Q: An arginine stands out among the many greasy side chains at this site on the DUF4325 domain-containing protein from Methanimicrococcus sp. Hf6. A 63-residue minibinder lays two helices against that site.

Target: MIIKATNHFKTGYSVEDSDILSNLIDSALANGEEKIIIDFTGIVDYCPAFFRFALTHRLEDMTREKYDERFRLIGLSELGKGAYKLTYDNMVSHYSLSPKARRELEKKLEELVQEYLY

Starting binder: SKMVRWIIKGQLIEFYANAAFKEFEKRGIDADDSKKVDELLAELKKKYPKEATDFVKRVREAN

Modelled complex:
Amino acid sequence: MIIKATNHFKTGYSVEDSDILSNLIDSALANGEEKIIIDFTGIVDYCPAFFRFALTHRLEDMTREKYDERFRLIGLSELGKGAYKLTYDNMVSHYSLSPKARRELEKKLEELVQEYLY
Amino acid sequence: SKMVRWIIKGQLIEFYANAAFKEFEKRGIDADDSKKVDELLAELKKKYPKEATDFVKRVREAN
Repeated sequence: MIIKATNHFKTGYSVEDSDILSNLIDSALANGEEKIIIDFTGIVDYCPAFFRFALTHRLEDMTREKYDERFRLIGLSELGKGAYKLTYDNMVSHYSLSPKARRELEKKLEELVQEYLY
Repeated sequence: SKMVRWIIKGQLIEFYANAAFKEFEKRGIDADDSKKVDELLAELKKKYPKEATDFVKRVREAN
């Protein structure tokens, strides 16, 4: 199955667009699709959080091998490739931690970044 | 806005997580060693104040 990004959303950085992509992927999975190609051609700007909330968080619920078989991204800009790699690598690293270490690290990171939010 | 703040939080977490994972590998830090992790995160916070500020600015400009 191919999801053409510009048919459904406009950016690779908004919360709304990340939610749209996540829902499209959920629907495809519910329909029994074993391979999902996401074509980002025409999307220019990205952030890592977009990919995390739409796609790479799924690494927690499936093996890396299964994830890599199921999802393929094409048409990314250089910015998009970098943003995707960042969150993909982070999720792989998080998955390799013990559950306790992962939860503690996530809490510490949230505390660390709080000062930048105000 | 709350949405912009949420995006900034998520992106800064990704930034610092990536830096931490690189240092875990480079220095041989065990992620279960809470004290060493705390020391590393404090070091990273000091090291990247400008990068974090520039990142927040970039995200705000894009929204």

What kind of evidence is there?

A: All structures and binding effects here are predicted by computation, not measured in a laboratory.

Q: The binder's E14, in helix 1, forms a salt bridge with that arginine, target R52, hydrogen-bonds to T87 and N90, and rests on P48. With E14R, is the binder predicted to hold on any differently?

A: Yes, it largely loses its predicted hold, and no reliable pose emerges. A positive charge facing R52 probably turns attraction into repulsion. The starting design remains the parent sequence, the best so far, on which each new design is built.

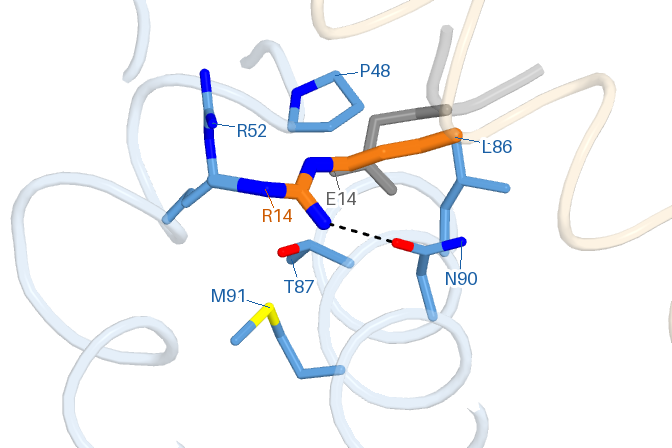
E14R near target R52, T87 and N90, with the old side chain gray, the new one orange and target residues blue. Only one of the repeated predictions is pictured each time, with dashes for its possible hydrogen bonds; the discussion ignores those that don't recur across predictions.

Q: I7, in helix 1, only grazes target Y13. Is predicted binding gained or reduced with I7M?

A: Neither, so I7 stays. Methionine brushes Y13 and C47, and such light contact seems to count for little.

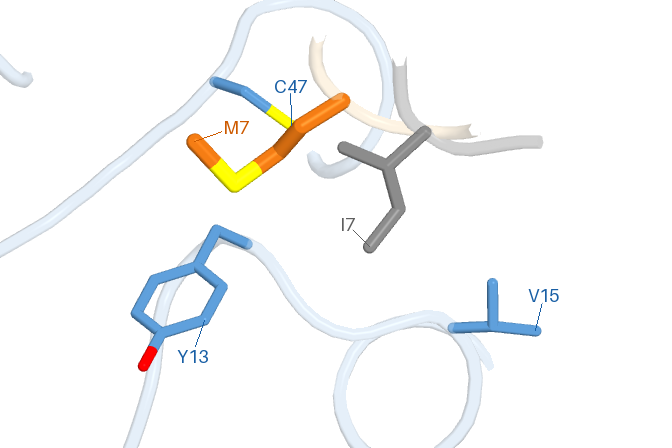
I7M beside target Y13, V15 and C47.

Q: R5, in the same helix, leans on target L117. Is R5E bad news for binding?

A: The prediction is neutral news, and R5 stays. Glutamate just skims L117 and Y118, suggesting that neither charge nor packing matters much here.

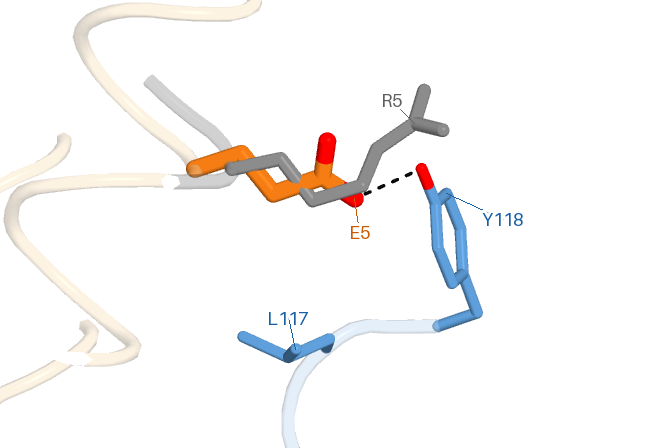
R5E beside target L117 and Y118.

Q: In helix 2, L41 sits against target K108 and L112, while A62 has no lasting target contact. Is the L41E, A62P design predicted to bind less well than the parent sequence?

A: Yes, far less well, with no dependable pose, so both are dropped. Glutamate may be costly beside greasy L112, and proline can disrupt a helix, but their effects cannot be separated.

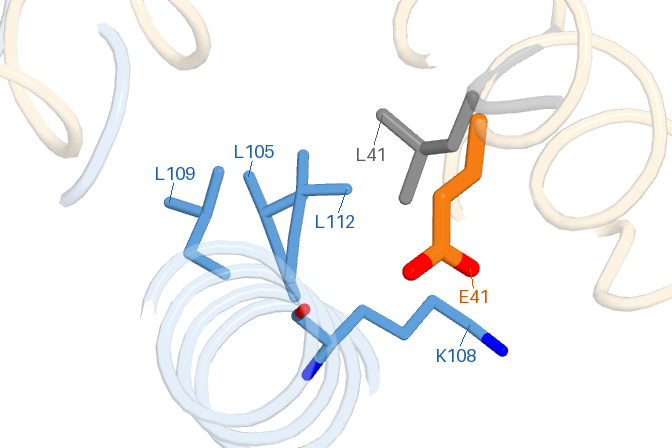
L41E among target L105, K108, L109 and L112.

Q: A17, in helix 1, makes only glancing contact with target N90 and L109. Is A17R an upgrade?

A: Yes, a large predicted upgrade, and it joins the parent sequence. Arginine lies along the target's N90, M91 and L109, hydrogen-bonds to H94 and forms a salt bridge with E106. Its long stem and charged tip reach partners alanine cannot, apparently outweighing the nearby like charge of R52.

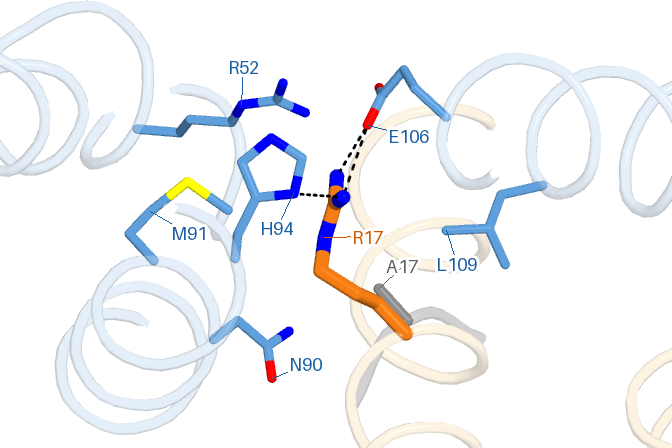
A17R with target R52, N90, M91, H94, E106 and L109.

Q: F21, further along helix 1, nestles against target S93, H94, L97 and L105. Is predicted binding worse or better with F21L?

A: Worse, so F21 stays. Leucine touches N90, S93 and H94 but loses L97 and L105. The broad ring probably spans this patch better.

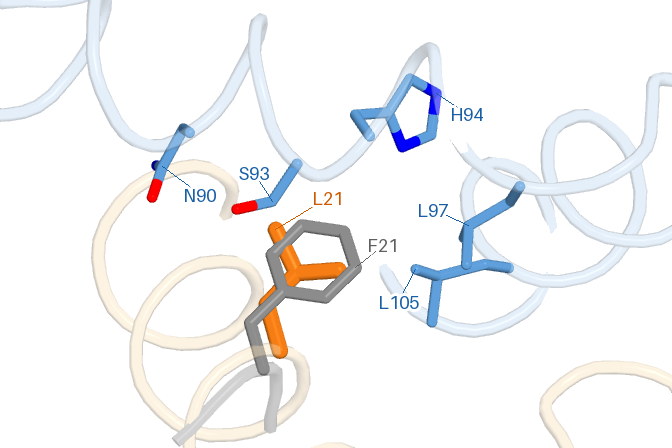
F21L with target S93, H94, L97 and L105.

Q: Q11, in helix 1, rests on target P48, and R17 reaches H94 and E106. If we swap in Q11F and R17A, does the hold change?

A: Yes, the predicted hold is far weaker, and neither is kept. Phenylalanine finds no steady partner, and alanine merely brushes N90 and L109. Undoing the earlier arginine gain could explain much of this, leaving the effect of Q11F uncertain.

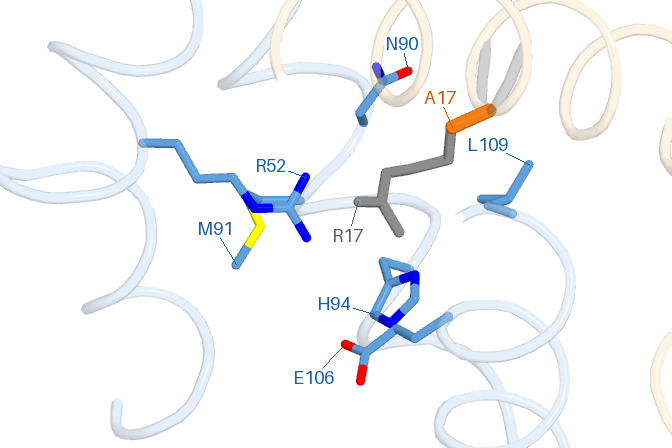
R17A with target N90, M91, H94, E106 and L109.

Q: K9, in helix 1, pairs with target E110 and lies on L117, while F21 covers the patch around H94. Is binding gained or reduced with K9L and F21M?

A: Greatly reduced in the prediction, so both are discarded. Leucine keeps L117 but loses the salt bridge, and methionine keeps S93 and L97 but loses H94 and L105. Either loss could contribute.

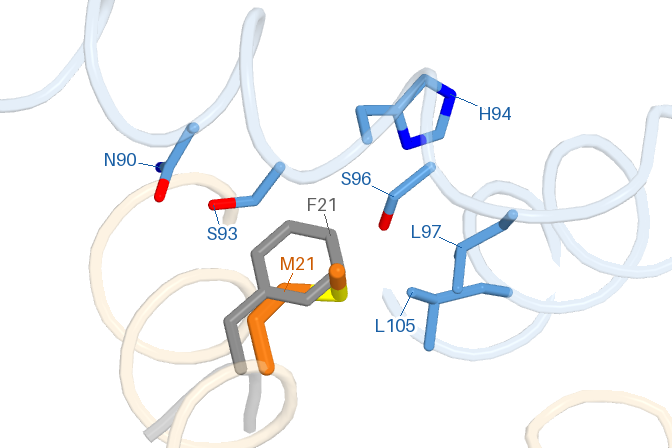
F21M with target S93, H94, L97 and L105.

Q: N18, in helix 1, touches target L86 and hydrogen-bonds to N90. Is N18K bad news?

A: No, good news: predicted binding rises, and K18 enters the parent sequence. Lysine keeps L86 but gives up the hydrogen bond, while the binder's W6 picks up target F50. These contacts do not clearly explain the gain.

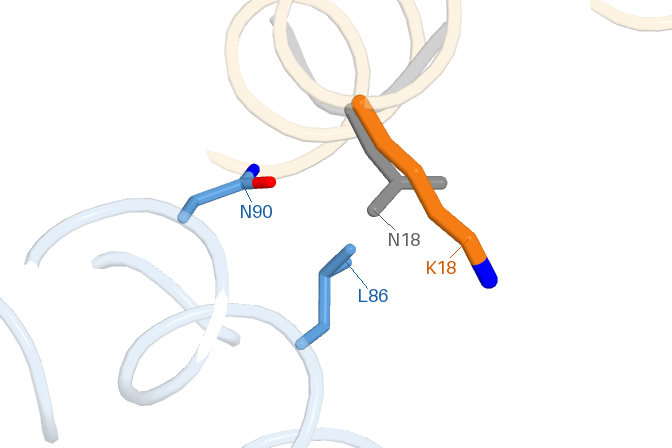
N18K beside target L86 and N90.

Q: L12, in helix 1, fits against target V113 and Y116. Does the L12Y design bind less well than the parent sequence?

A: Yes, less well by prediction, so L12 stays. Tyrosine only grazes V113 and loses Y116, and the binder's W6 slips away from target Y13, C47 and F50. The bulkier ring may shift the helix.

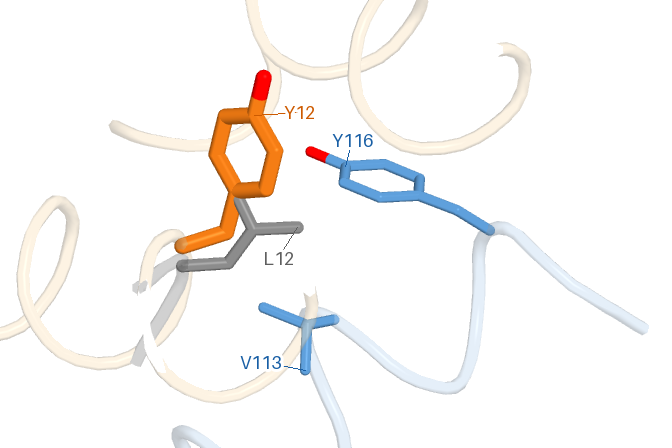
L12Y beside target V113 and Y116.

Q: Q11 rests on target P48, and P49, in the binder's helix 2, brushes target Y116. Is Q11H with P49K an upgrade?

A: Yes, a predicted upgrade, and both are carried forward. Histidine keeps P48, lysine skims E115 and Y116, and the binder's R5 settles on target Y118. A ring may suit P48, or removing proline may steady helix 2, but neither mutation can be credited alone.

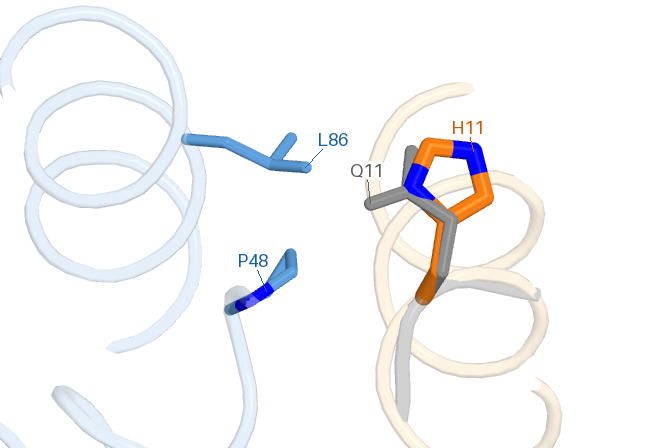
Q11H near target P48 and L86.

Q: G10, in helix 1, hardly meets target P48 and A49. E14 still pairs with R52, hydrogen-bonds to N90 and touches P48 and L86. Is binding worse or better with G10V and E14I?

A: It is predicted to be worse, and neither is kept. Valine adds packing on the target's A49, R52 and F53. Isoleucine touches L86 and N90 and retains the backbone hydrogen bond, but cannot make the salt bridge. Binder R17 also loses its hydrogen bond to target H94. The added packing seemingly fails to repay the polar losses.

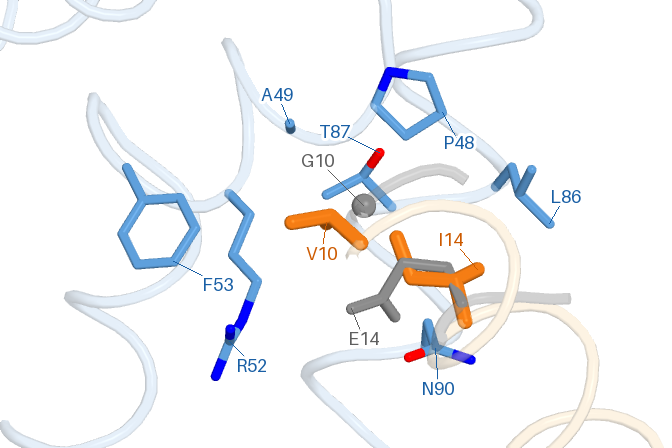
G10V and E14I with target P48, A49, R52, F53, L86 and N90.

Q: D32, in the binder's loop, hydrogen-bonds to target S98. Does D32T change the hold?

A: Not really: the prediction is much as before, and D32 stays. Threonine loses that bond and just brushes A101, while binder F24 gains target L105. The loop's hydrogen bond looks dispensable.

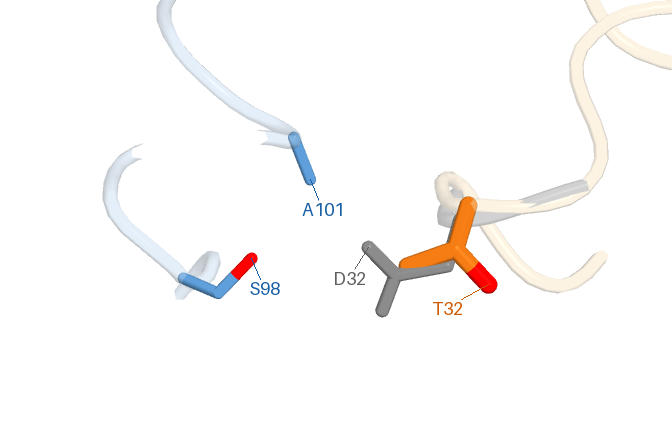
D32T near target S98 and A101.

Q: R5 now lies on target L117 and Y118, and R60, in helix 2, hydrogen-bonds to the backbone of target Y116. Is binding gained or reduced with R5E and R60E?

A: Neither, as modelled, so the parent sequence stands. E5 only skims L117, and E60 has no steady partner. These contacts around the target's C-terminus appear to contribute little.

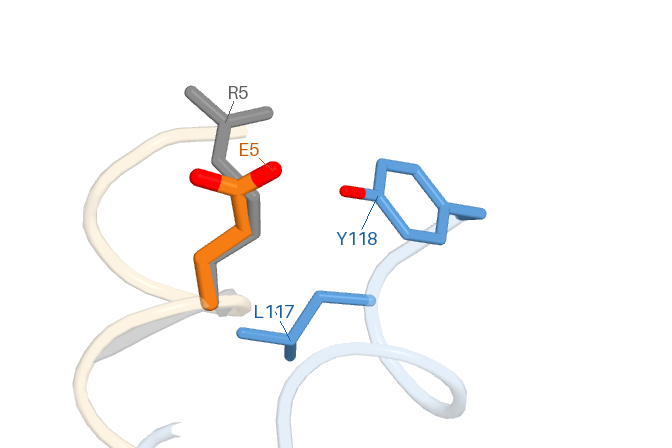
R5E near target L117 and Y118.

Q: E14 bridges target R52 and N90. Is E14K bad news?

A: Yes, predicted binding suffers badly, and E14 stays. Lysine makes no lasting target contact, and binder W6 loses target V15 and A49. As with arginine, a positive charge near R52 is the likely trouble.

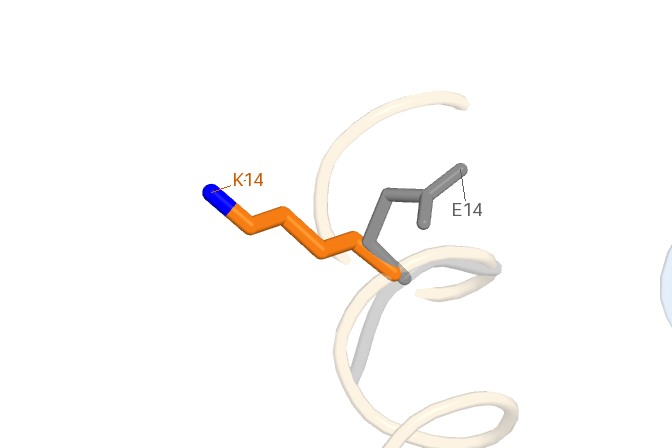
E14K with the old binder laid onto the new pose, and no target residue close enough to draw.

Q: R17 reaches target N90, M91, H94, E106 and L109, while the binder's A52, in helix 2, touches target Y116. Does the R17A, A52Q design bind less well than the parent sequence?

A: Yes, it is predicted to bind less well, and both are dropped. Glutamine still touches Y116, but alanine only grazes N90, H94 and L109, with no salt bridge. That fits the earlier results at position 17, though A52Q may also play a part.

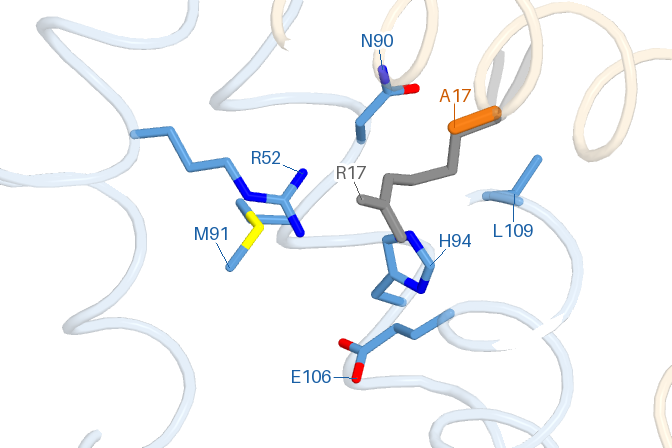
R17A with target N90, M91, H94, E106 and L109.

Q: Which design comes out best?

A: The one carrying Q11H, A17R, N18K and P49K. It is predicted to bind far better than the start, with a confidently modelled interface.

Final binder: SKMVRWIIKGHLIEFYRKAAFKEFEKRGIDADDSKKVDELLAELKKKYKKEATDFVKRVREAN

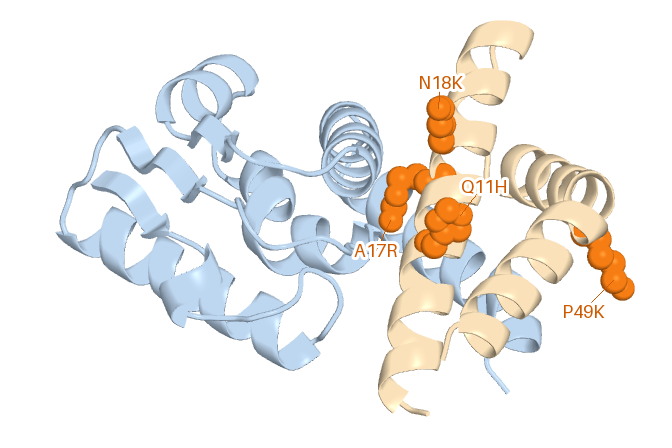
The final complex, with the target pale blue, the binder pale orange and side chains that differ from the start as orange spheres.

Q: What does this target want from a binder?

A: The predictions favor a first helix that combines matched charges with well-fitted greasy side chains. They favor glutamate at binder position 14, facing target R52 and N90, and arginine at 17, reaching H94 and E106. Phenylalanine suits 21, spanning L97 and L105, and leucine suits 12, against V113 and Y116. K18 is favored for unclear reasons, and H11 and K49 only as a pair. Binder K9 and L41 are prudent to keep, although each changes only alongside another mutation. Positions 5, 7, 32 and 60 tolerate the substitutions tried.

Above all, the predictions argue against a positive charge at 14 or shrinking 17 to alanine, and also against giving up the ring at 21 or putting tyrosine at 12.